# Nanobody design against a halobacterial DUF7344 domain

The target is a DUF7344 domain-containing protein from Halobacteria, possibly just one domain of it.

Target sequence: MTEIRGKIDGQHGPPLDDFFEAMADRHRRHVLYYFREHDEDVASTADLVSFLLEHDSDRPERETVATRLHHVTLPKLADCGLLEYDPRSETVRYRDDHRFEDCIDHSAWTEFQST

Starting nanobody (VHH): QVQLQESGGGLVQPGGSLRLSCAASGTTRPLKLLGWYRQAPGKERELVASISRSGIANYAESVEGRFTISRDNVKNTLYLQMNSLKPEDTAMYYCRDVYGSSWGQGTQVTVSS

A model of the two together, with the target as the first chain:
Amino acid sequence: MTEIRGKIDGQHGPPLDDFFEAMADRHRRHVLYYFREHDEDVASTADLVSFLLEHDSDRPERETVATRLHHVTLPKLADCGLLEYDPRSETVRYRDDHRFEDCIDHSAWTEFQST
Amino acid sequence: QVQLQESGGGLVQPGGSLRLSCAASGTTRPLKLLGWYRQAPGKERELVASISRSGIANYAESVEGRFTISRDNVKNTLYLQMNSLKPEDTAMYYCRDVYGSSWGQGTQVTVSS
Repeated sequence: MTEIRGKIDGQHGPPLDDFFEAMADRHRRHVLYYFREHDEDVASTADLVSFLLEHDSDRPERETVATRLHHVTLPKLADCGLLEYDPRSETVRYRDDHRFEDCIDHSAWTEFQST
Repeated sequence: QVQLQESGGGLVQPGGSLRLSCAASGTTRPLKLLGWYRQAPGKERELVASISRSGIANYAESVEGRFTISRDNVKNTLYLQMNSLKPEDTAMYYCRDVYGSSWGQGTQVTVSS
């Protein structure tokens, strides 16, 4: 067999299992919805907190949402390979992956039944 | 910002049909998940149908089998074919990018005997 030299760049997106694991949490889903609405792949954590607060009927404190985003939500999304999170700059870079667009949109259908 | 304009509403008898249209203009973004909403007087707006960019449609239980959503990605136009209309379908109908935040004027559908 002839050796085939590297296609070893970042052309592989997250495994399907990691994507569905990411989707199993309301806050992680809403971060994905944020990036579906906005053209930019980069967001501040402050913008994400504002978006999460807008869509949370329990009306949590801003600080509570921000703390969870920082310690739980964004690290898990990064571990799943869906985004890059820099806590020092409070910046998130979304890894757009067209394979998952329809699934995210269908999930949004379920979550946005009343507006 | 995307501007969406609804048309095609009117007065019909129960069992009748209407076809709504929604024309998009002013967009600098690809339209993604498009939807039809309706709002009866004194009620919340509800999402009754959506269609993804790839053509996957979803329907509220109250309209499934009677309404058909479609889109033309070249014209940036959204359609809603409404068949077997009932008085409870009477509402102002709006189209929107489901992820968006702005509303158009809507188009009135009135189903009355």

The site combines helical target residues, including Y33, R36, E37 and much of D102 to W109, with loops around D39 and F112. Numbering is sequential along each chain and follows no antibody scheme. All structures and outcomes here come from computation, and no affinity is measured. Each mutant carries replacements in the nanobody and is compared with the parent sequence, the best design so far.

## The helix around target D105

The first mutant has L to I at position 33, in CDR1. Summary of the prediction: a large setback. The leucine rests against target D105, whereas the isoleucine mutant cannot be placed reliably. Branching nearer the backbone may spoil the fit.

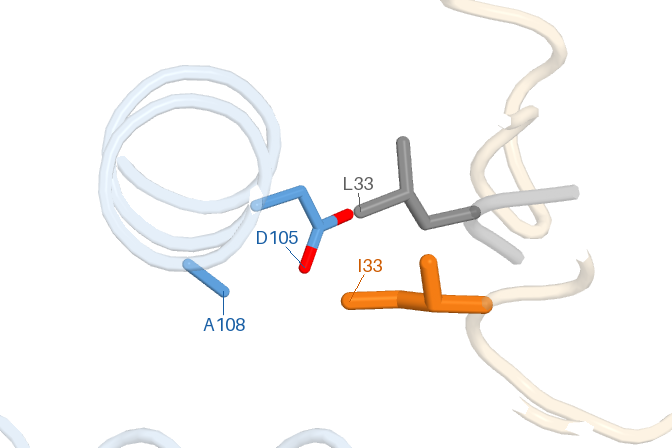
L to I at position 33 near target D105 and A108, with the old side chain gray, the new one orange and target residues blue. Throughout, dashed lines are the polar contacts of just the one model drawn; the discussion ignores those that don't recur across predictions.

Owing to S to A at position 52 and N to G at position 58, both in CDR2, the predicted complex weakens greatly. S52 only grazes target D102 and D105, but N58 hydrogen-bonds to target H106 and lies against W109. Glycine can do neither, a plausible but untested reason for the uncertain binding mode.

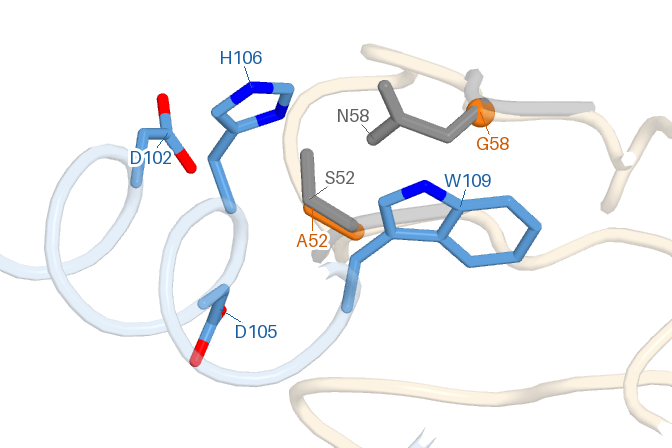
S to A at position 52 and N to G at position 58, overlaid on the parent's pose, with target D102, D105, H106 and W109.

## CDR3 and the neighboring CDR1

With L to H at position 33 and Y to R at position 99, the nanobody is predicted to bind much worse. Y99, in CDR3, touches target Y33, R36, E37, D105, A108 and F112 and hydrogen-bonds to D105. Both replacements put more polar groups at packed positions, and no clear arrangement emerges.

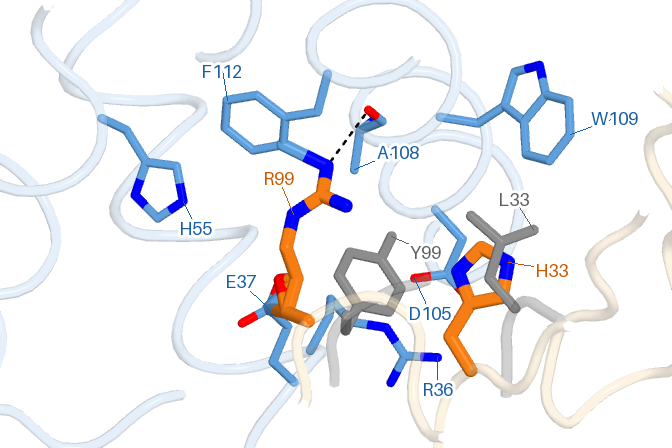
L to H at position 33 and Y to R at position 99, with target R36, E37, D105, A108 and F112.

For L to W at position 33 with Y to F at position 99, the predicted result is a severe setback. Tryptophan may crowd target D105, while phenylalanine lacks the hydroxyl to bond with it. Either could explain the unreliable model.

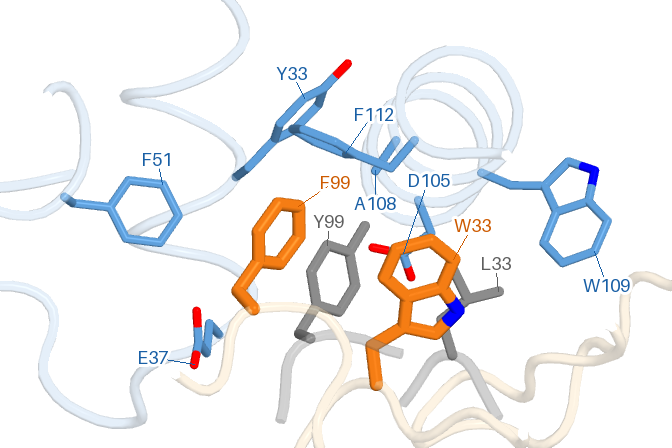
L to W at position 33 and Y to F at position 99, with target Y33, E37, D105 and F112.

With R to K at position 29 and Y to N at position 99, the modelled complex weakens sharply. R29, in CDR1, bonds to the backbone of target E37 and forms a salt bridge with D39. Lysine keeps the charge with fewer hydrogen-bond donors, and asparagine gives up the ring. Their separate effects are unknown, and the mutant's placement is doubtful.

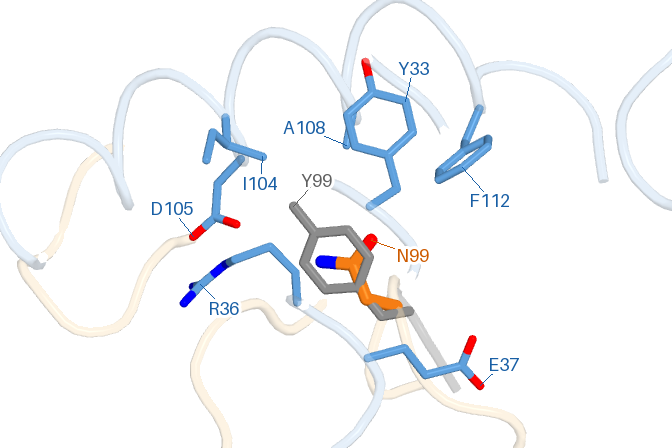
Y to N at position 99, overlaid on the parent's pose, with target Y33, R36, E37 and D105.

The mutant with G to Y at position 100 and S to G at position 101 is expected to bind worse. Both original residues merely brush target E37, so lost contacts hardly explain why it finds no settled position. A change in CDR3 shape is possible.

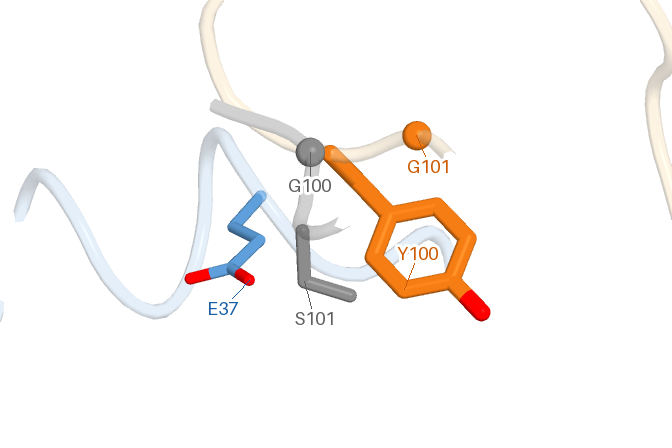
G to Y at position 100 and S to G at position 101, with target E37.

Summary for Y to R at position 99 alone: a large predicted setback. The model no longer docks convincingly, even with L33 intact. Although target E37 and D105 are acidic, a positive charge apparently cannot substitute for the tyrosine's fit between them.

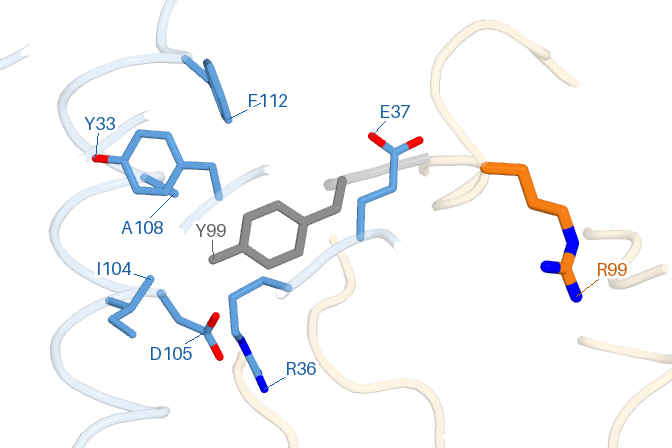
Y to R at position 99, overlaid on the parent's pose, with target R36, E37, D105 and A108.

## The target's D39 loop and adjoining helices

Owing to P to R at position 30, in CDR1, the predicted complex strengthens greatly, and this mutant becomes the parent sequence. Proline makes no lasting contact, whereas R30 hydrogen-bonds to target D39 through its backbone. The likely advantage is the backbone NH, which proline lacks, perhaps helped by positive charge near an acidic loop.

Elsewhere, nanobody Y99 gains a bond to the target D105 backbone and loses touch with F112. Nanobody K32 no longer lies close to the like charge of target R36, though nanobody D97 now approaches target E37.

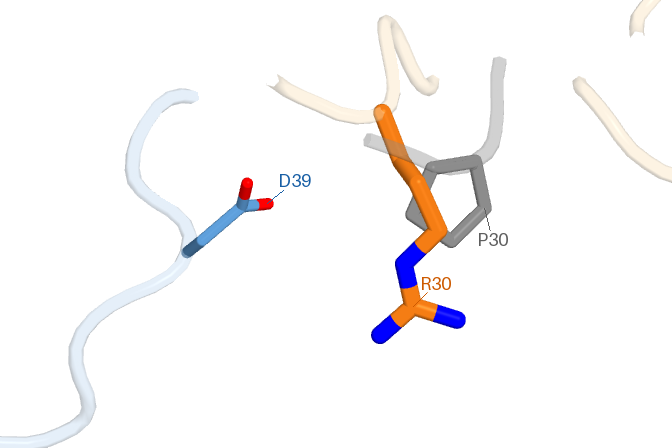
P to R at position 30, with target D39.

With Y to V at position 99, predicted binding is far worse. The tyrosine now bonds to both the side chain and backbone of target D105. Valine has neither its reach nor its hydroxyl, which probably explains the poorly defined complex.

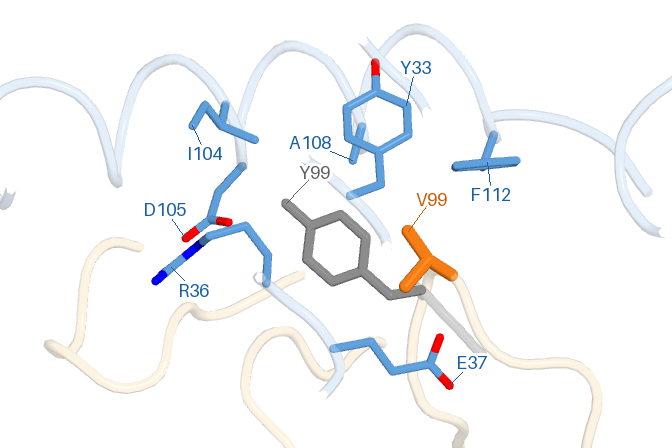
Y to V at position 99, with target Y33, R36, E37 and D105.

Together, R to M at position 29 and S to L at position 52 amount to a major predicted setback. Methionine cannot reproduce arginine's side-chain hydrogen bonding, and leucine adds bulk where serine skims target D105. The model is too uncertain to separate these possibilities.

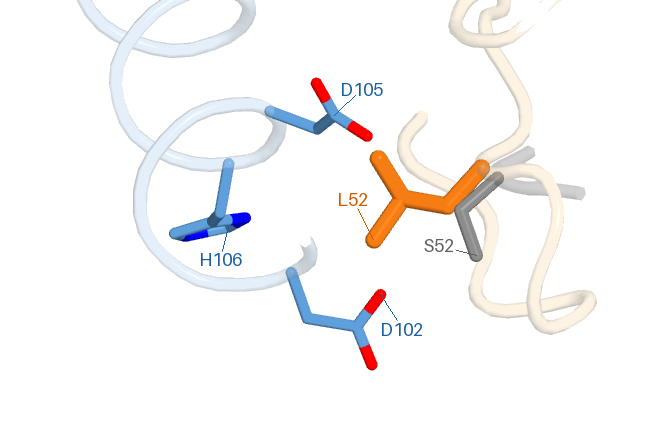
S to L at position 52, with target D102, D105 and H106.

With K to N at position 32 and S to P at position 101, the modelled complex strengthens, giving a new parent sequence. N32 keeps the lysine's packing and backbone bond with target R36, but loses its bond to the H38 backbone and its salt bridge with D39. Nanobody R30 now lies against D39 and forms that bridge, while framework Y37 bonds to the target F112 backbone. P101 only grazes target E37 and E54. Removing the lysine may free D39 for R30, but neither replacement is tested alone.

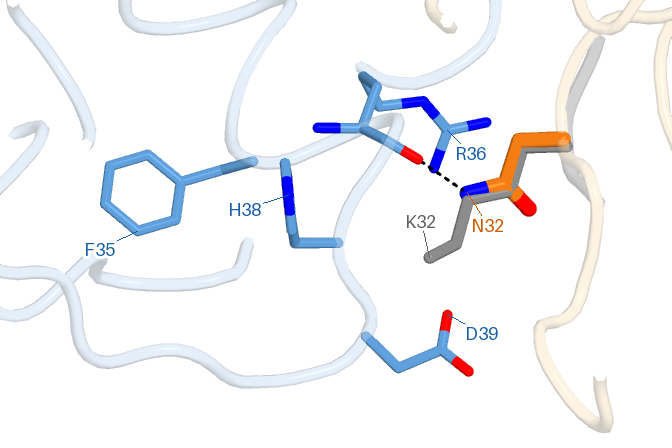
K to N at position 32, with target R36, H38 and D39.

The mutant with R to G at position 30 is predicted to bind worse. Glycine keeps the backbone bond to target D39 but loses the packing and salt bridge, suggesting that the arginine side chain matters too. Nanobody R29 also gives up its contacts with target E37 and D39 and pairs with E40.

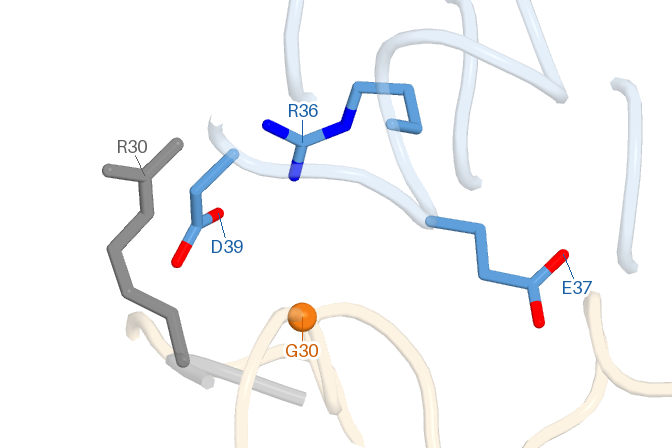
R to G at position 30, with target R36, E37 and D39.

## CDR2 along target D102 to W109

Summary for S to Y at position 50: a large predicted setback. The small serine sits against target W109, and the tyrosine mutant has no dependable placement. There is probably too little room for a ring.

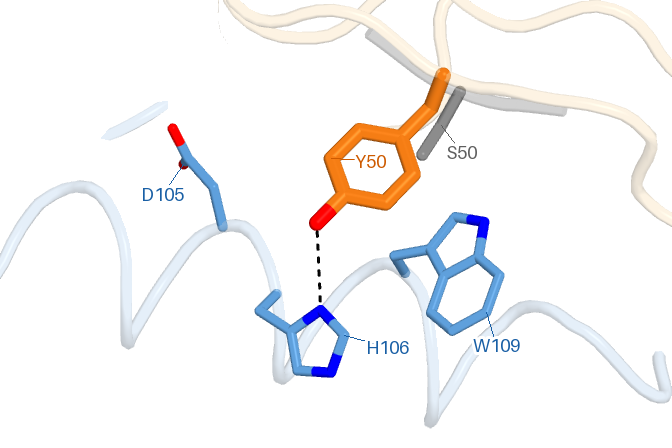
S to Y at position 50, with target D105, H106 and W109.

Owing to I to F at position 56 with Y to F at position 99, the computed complex weakens markedly. I56 contacts target D102, where a ring may fit poorly, and F99 lacks the hydroxyl that serves D105. No trustworthy structure results. Both F99 mutants carry a second replacement, so the hydroxyl's importance remains an inference.

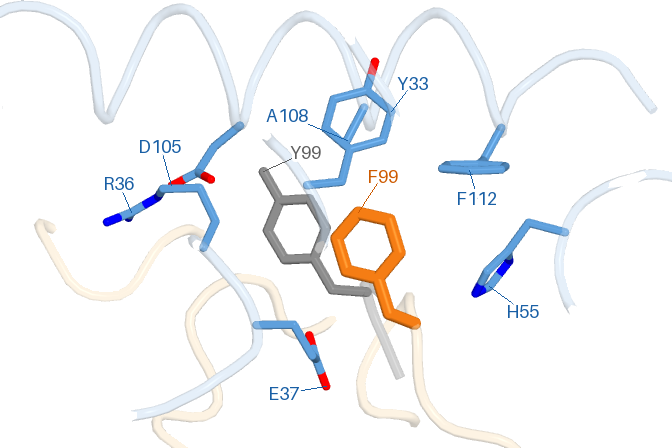
Y to F at position 99, with target Y33, R36, E37 and D105.

With N to E at position 58, predicted binding is about the same, and the parent sequence is kept. Glutamate preserves the hydrogen bond to target H106 and the contact with W109. These interactions seem to matter more here than charge.

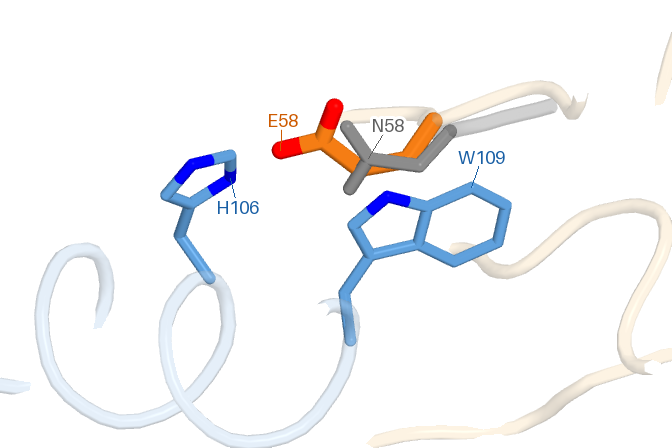
N to E at position 58, with target H106 and W109.

For S to R at position 54 with P to S at position 101, the prediction is an improvement, and both are carried forward. S54 by now has only slight contact with target D102, while R54 rests against it and forms a salt bridge. The restored S101 just brushes target E54. The bridge is the likelier cause, although it is not isolated.

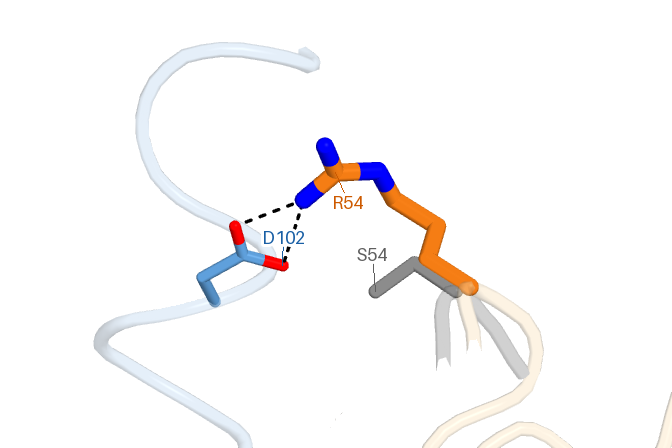
S to R at position 54, with target D102.

## The whole interface

This last mutant is the best overall, with a confidently modelled interface and far better predicted binding than the start. It differs by R30, N32 and R54.

Final sequence: QVQLQESGGGLVQPGGSLRLSCAASGTTRRLNLLGWYRQAPGKERELVASISRRGIANYAESVEGRFTISRDNVKNTLYLQMNSLKPEDTAMYYCRDVYGSSWGQGTQVTVSS

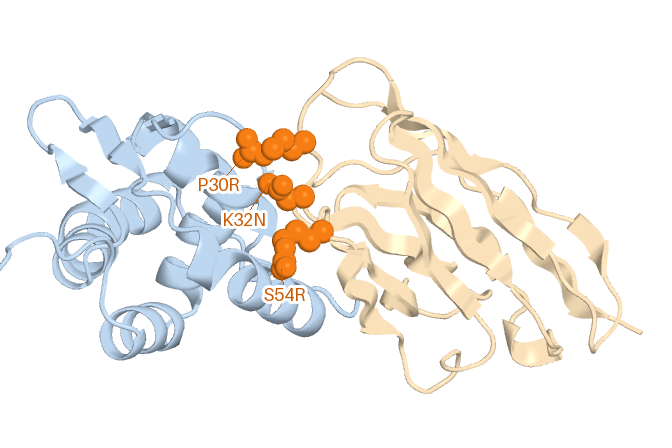
The final complex, with the target pale blue, the nanobody pale orange and side chains that differ from the start as orange spheres.

The predictions favor tyrosine at nanobody position 99, lying between the target's helices and bonding to D105. Around it they favor leucine at 33, a small residue at 50, and a side chain at 58 that bonds to target H106 while touching W109. Nanobody V98 contacts target F112, and framework R45 and L47 make backbone bonds with the target's tail, though these three positions are untested.

At the acidic edges, the predictions favor arginine at 30 for target D39. With less direct evidence, they also favor arginine at 29, neutral asparagine at 32 beside target R36, and arginine at 54 for target D102. They argue against proline or glycine at 30, isoleucine at 33, a bulky ring at 50, and trading Y99 for a shorter or positively charged side chain.